# Editing a nanobody against UPF0235 protein CMH61_00180

The target was UPF0235 protein CMH61_00180, from the DPANN group.

Target sequence: MSINLSKYITNSTLKVRVVPNSSRTELVEENNQLKLYLKSVPEKGKANRELVRYFRRCLKLSVEIISGKTSRNKVLRIL

Starting nanobody, numbered sequentially along the chain: QVQLVESGGGLVQAGGSLRLSCAASGITSEIGNMAWYRQDPGKQRALVARIYRGGLPLYDDSVKGRFTISRDNAKNTVHLQMNSLKPEDTAVYYCNAFSLRDREEYWGQGTQVTVSS

All structures and outcomes here were computed predictions, untested by experiment.

## N33F and R103W

We begin with N33F and R103W, made on the starting design, our first reference. The binder's N33, in CDR1, lay against target L79, while its R103, in CDR3, formed a salt bridge with target E64.

The pair was predicted to be strongly deleterious, with no reliable placement on the target. Tryptophan cannot replace that charge pairing, and phenylalanine may have crowded L79, but neither edit was tested alone.

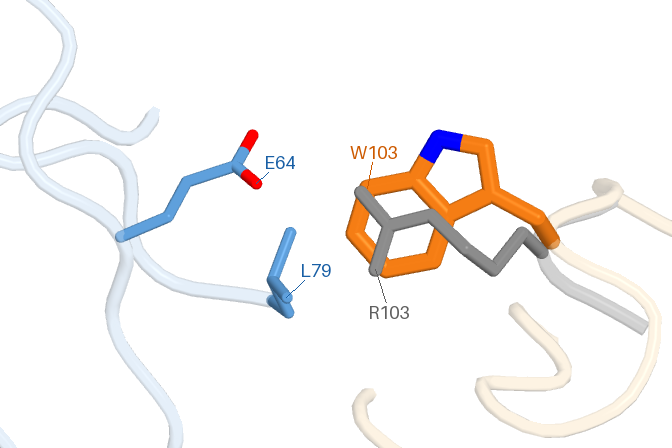
R103W on the earlier design's pose near target E64 and L79, with the old side chain gray, the new one orange and target residues blue. Here and below, any dashes link polar atoms that lie close in one sampled model; the text follows the consensus of the predictions, so the two can differ.

## Y52I and L58F

Now to CDR2. The binder's Y52 hydrogen-bonded to target S12 and rested on L61 and I78; its L58 lay against target S6 and I9.

This variant underperformed badly in silico, and its binding mode was uncertain. Isoleucine lacks tyrosine's hydroxyl and phenylalanine needs more room than leucine, so either could have been responsible.

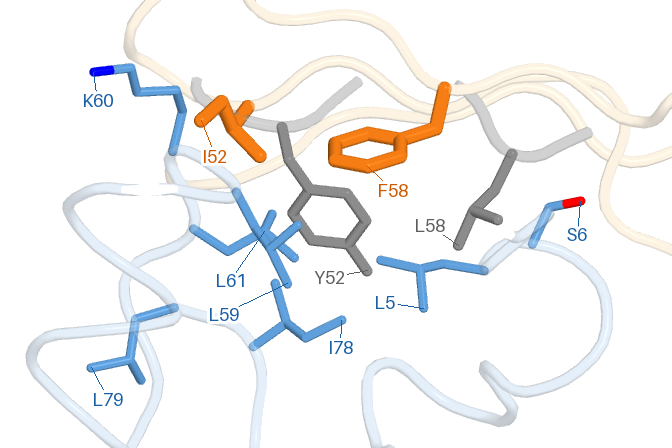
Y52I and L58F, with target residues including S6, L61 and I78.

## E104R

E104R reversed a charge in CDR3, where the glutamate had no lasting contact with the target.

The prediction was neutral. Arginine found no partner either, which probably explains the indifference. The reference stayed.

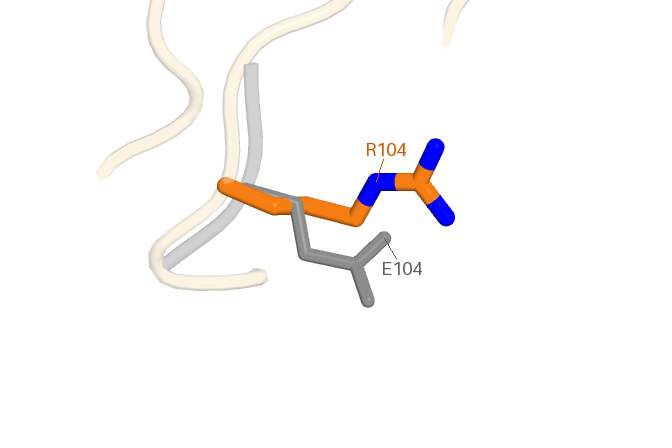
E104R, with no target residue close enough to draw.

## G54A and F98Q

The binder's G54 shared a backbone-to-backbone hydrogen bond with target K60, and its F98, in CDR3, leaned on target L79.

Together, the edits were predicted to be deleterious. A54 only grazed K60, and Q98 made no persistent contact. Binder N33 lost target L79 and binder Y52 slid from target L61 toward S12, although binder R103 reached target R77. Either edit might have loosened the fit.

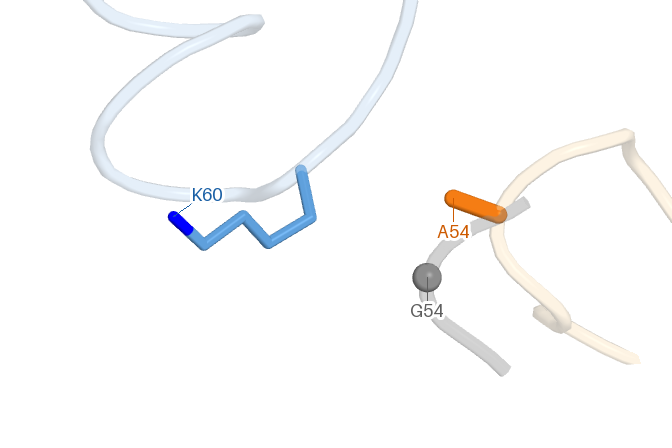
G54A beside target K60.

## G54A

What about G54A alone, at the glycine bonded to target K60?

It too underperformed in silico. The K60 bond disappeared, as did the contacts of binder N33 with target L79 and binder Y52 with target L61. New contacts, including a backbone bond from binder R53 to target L79, did not compensate. Glycine probably allowed a close approach or a backbone shape that even a methyl group disturbed.

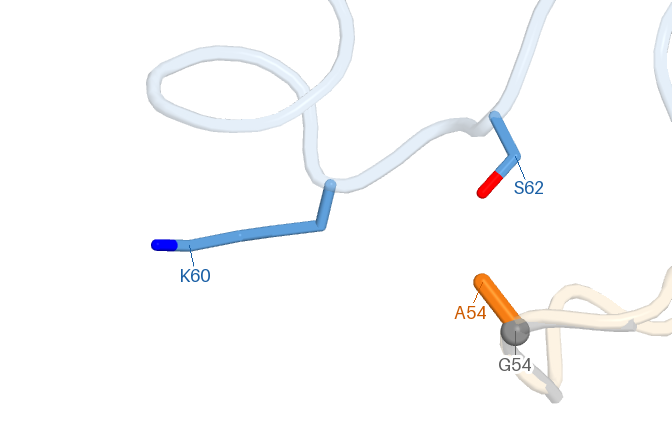
G54A near target K60 and S62, with the old binder laid onto the new pose.

## M34F and R53G

The binder's M34, in CDR1, had no sustained target contact, and its R53, in CDR2, only brushed target K60.

The combination was predicted to be beneficial and became the reference. F34 stayed off the target, while G53 lightly touched target K60 and L61. Removing a long, positive side chain near a lysine may have eased the approach, or phenylalanine may have steadied the nanobody's core. This variant could not separate the two.

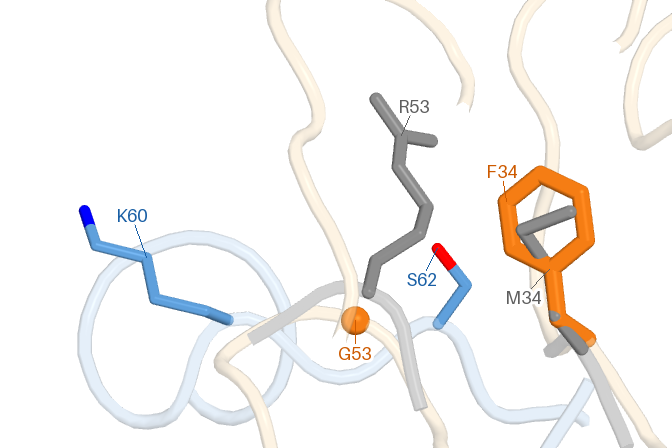
R53G and M34F, with target K60 and S62.

## G53T

Next, threonine replaced the binder's new G53, which skimmed target K60 and L61.

This variant underperformed the reference in silico. T53 made only glancing contact with target K60 and L79. Its branched side chain may have restricted the loop while offering little in return.

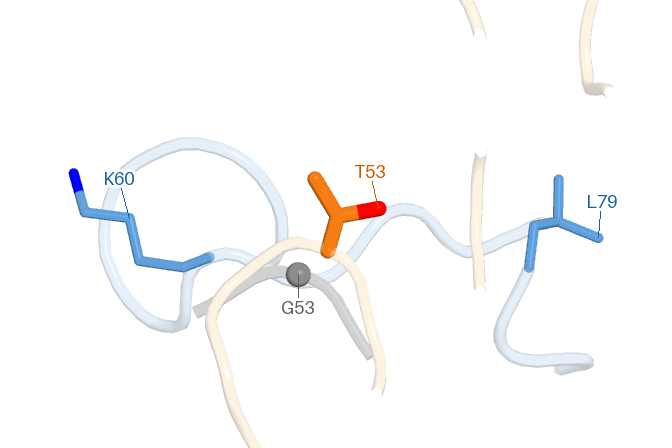
G53T with target K60 and L79.

## Y52K and G53S

These edits changed neighbours: binder Y52, which engaged target S12, L61 and I78, and binder G53, just touching target K60 and L61.

The predicted effect was severely deleterious. The nanobody sat differently, with K52 scarcely reaching target K60 and S53 holding no contact. Putting a charge where an aromatic ring had covered hydrophobic residues was a plausible cause, though serine may have contributed.

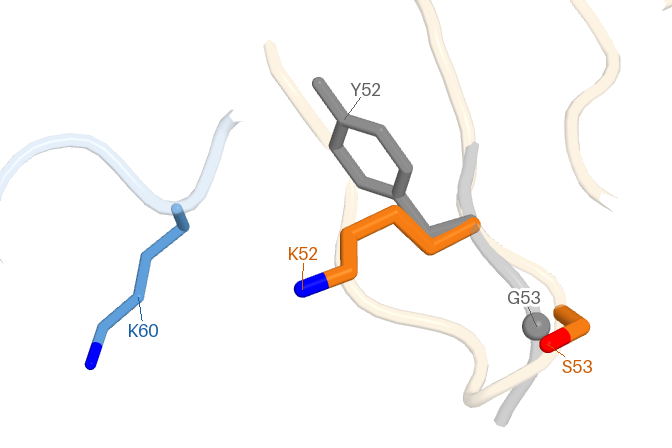
Y52K and G53S near target K60, with the old binder laid onto the new pose.

## L58V

L58V shortened the binder side chain that lay against target S6 and I9.

It outperformed the reference in silico and was carried forward. V58 kept I9, binder L56 also reached I9, and the backbone of binder P57 gained a hydrogen bond to target S6. Binder Y52 traded packing on target L61 for S12. The smaller side chain apparently let this stretch settle closer to the target's helix.

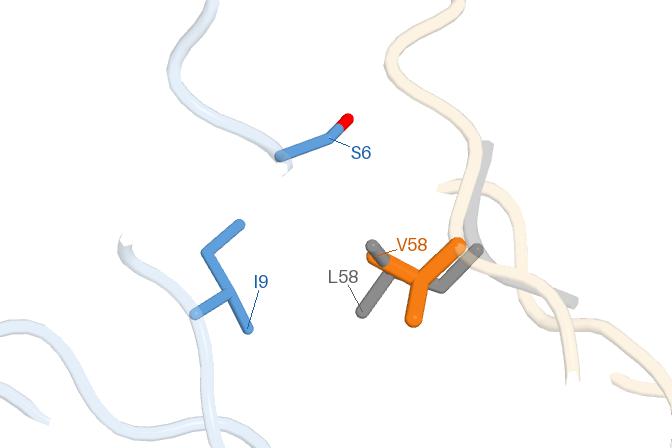
L58V with target S6 and I9.

## F98Y

F98Y added a hydroxyl to the binder ring resting on target L79.

The edit was predicted to be neutral and was not kept. Tyrosine preserved the L79 contact, suggesting that the ring did the work.

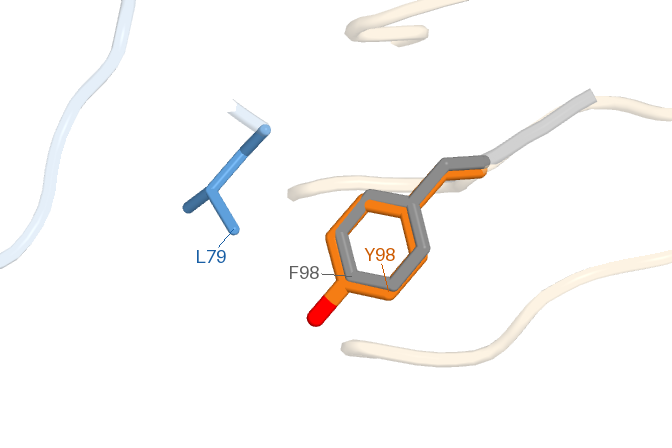
F98Y beside target L79.

## G54D and P57K

Both original binder residues made hydrogen bonds through their backbones: G54 to target K60, and P57 to target S6.

In silico, this variant fell far below the reference and yielded no dependable arrangement. Glycine and proline both shape a backbone, so replacing them may have distorted CDR2. Alanine had already been unfavorable at 54; the lysine's share remained unknown.

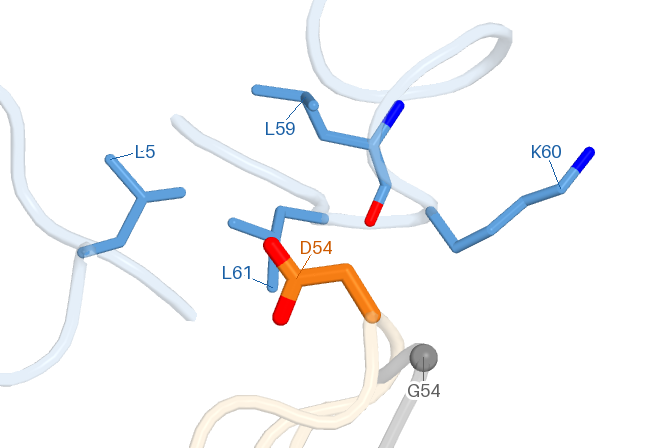
G54D on the earlier design's pose, with target L5, L59, K60 and L61.

## F34Y and F98Y

Here two binder phenylalanines became tyrosines: F34, away from the interface, and F98, against target L79.

The result was predicted to be neutral, leaving the reference in place. Y34 made no regular contact and Y98 still covered L79, so the hydroxyls seemingly added little.

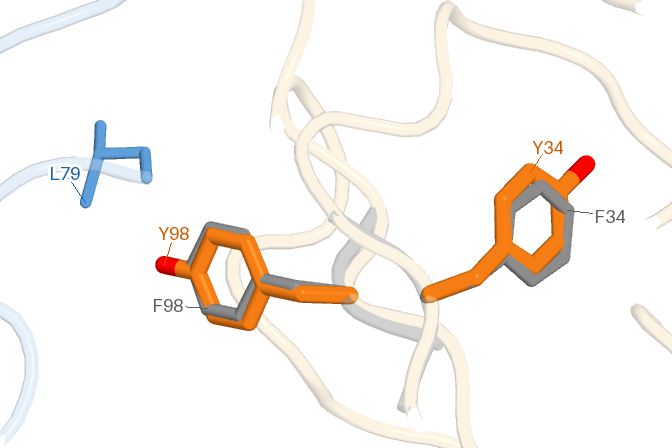
F98Y and F34Y, with target L79.

## Y52R

Y52R changed only the binder tyrosine, which at this stage hydrogen-bonded to target S12 and nestled against S12 and I78.

Arginine was predicted to be highly deleterious, and the complex could not be modelled with confidence. Like the isoleucine and lysine tried earlier, it lacked tyrosine's combination of flat ring and hydroxyl, which this partly polar, partly hydrophobic site seemed to need.

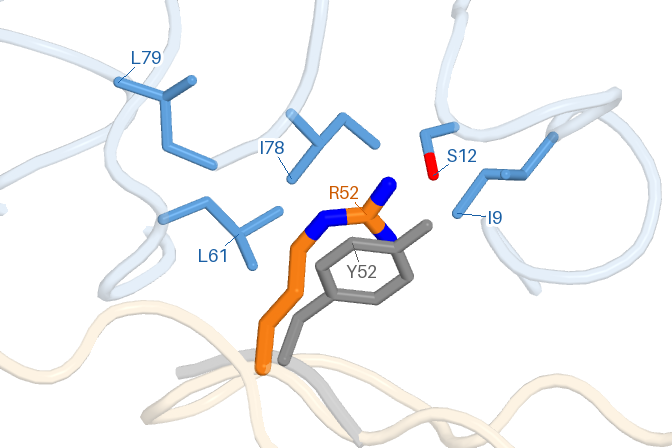
Y52R on the earlier design's pose, with target I9, S12, L61, I78 and L79.

## E104R on the current reference

We return to E104R, with the binder's glutamate still lacking a stable target partner.

Again the prediction was neutral, and the edit was dropped. Arginine also stayed clear of the target, so charge here appeared unimportant.

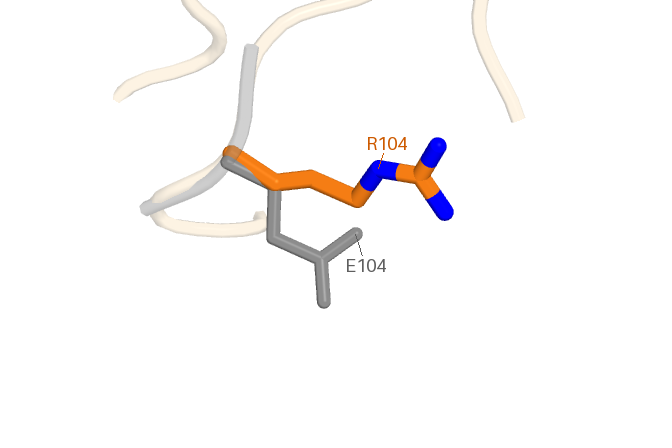
E104R, with no target residue within drawing range.

## F34Y

F34Y was then tried by itself, at a binder position with no consistent target contact.

The variant ran about level with the reference in silico and was set aside. Tyrosine did not engage the target either; the position apparently accepted both rings.

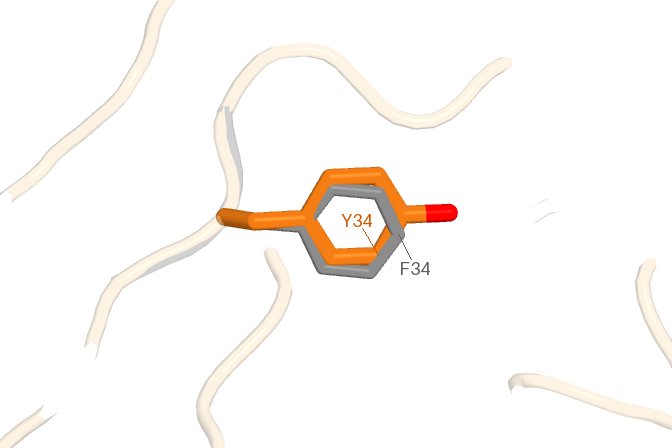
F34Y, with no target residue near enough to show.

## G53H

Histidine replaced binder G53, which lay lightly against target L59, K60 and L61.

The edit was predicted to be deleterious. H53 held no contact, and binder L56 lost target L5 and S6. Gains elsewhere, including a hydrogen bond from binder R50 to target S12, did not make up for this. As with threonine, adding a side chain probably disturbed how the loop sat.

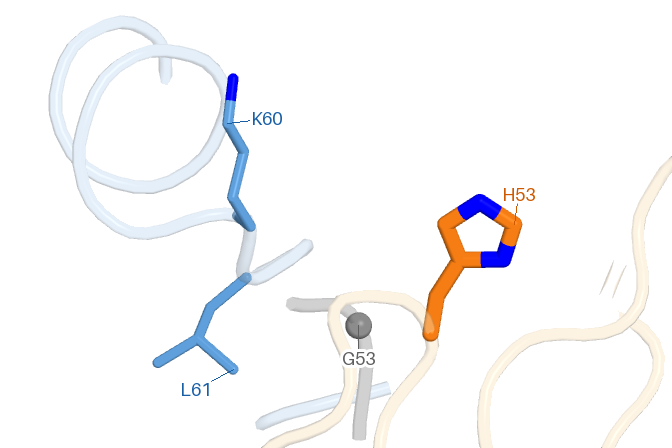
G53H with target K60 and L61.

## R101S

R101S removed a positive charge from CDR3, at a residue with no enduring target contact.

This was predicted to be neutral, and the reference stood. Serine made no steady contact either, consistent with a position outside the interface.

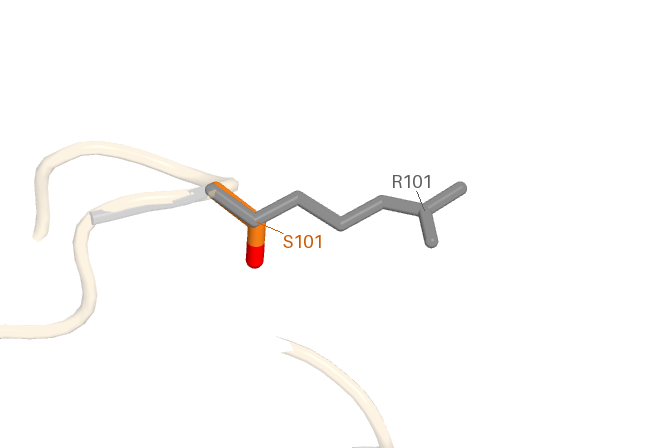
R101S, with no target residue close enough to appear.

## What the predictions favor for this target

The best design carried M34F, R53G and L58V. It outperformed the start in silico, with moderate confidence in its modelled interface.

Final sequence: QVQLVESGGGLVQAGGSLRLSCAASGITSEIGNFAWYRQDPGKQRALVARIYGGGLPVYDDSVKGRFTISRDNAKNTVHLQMNSLKPEDTAVYYCNAFSLRDREEYWGQGTQVTVSS

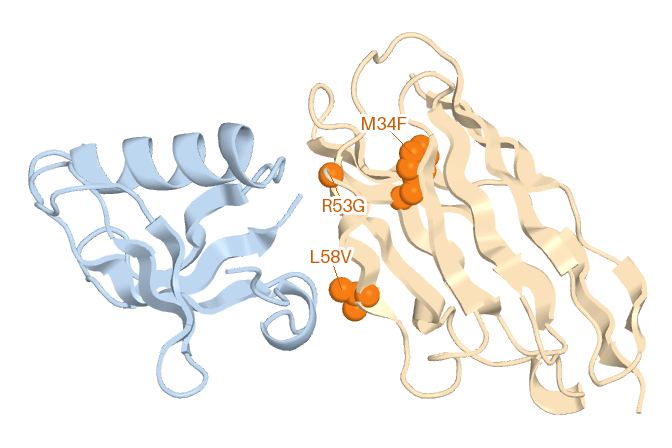
The final complex, with the target pale blue, the binder pale orange and side chains that differ from the start as orange spheres.

The predictions favored a close-fitting CDR2. That meant tyrosine at binder position 52 against target S12 and I78, glycine at 54 for the backbone bond to target K60, and glycine at 53. Binder L56 covered target L5, S6, I9 and L61, binder P57 bonded to target S6, and a compact valine at 58 suited target I9.

Target L79 was met by binder N33, L100 and an aromatic ring at 98, either phenylalanine or tyrosine. Binder R103 supplied a positive partner for target E64. The case for N33, P57 and R103 rested on contacts and paired edits, and L56 and L100 were never varied.

The predictions argued against losing the tyrosine at binder position 52 or adding side chains at 53 and 54, and found little to gain from changing charge at 101 or 104.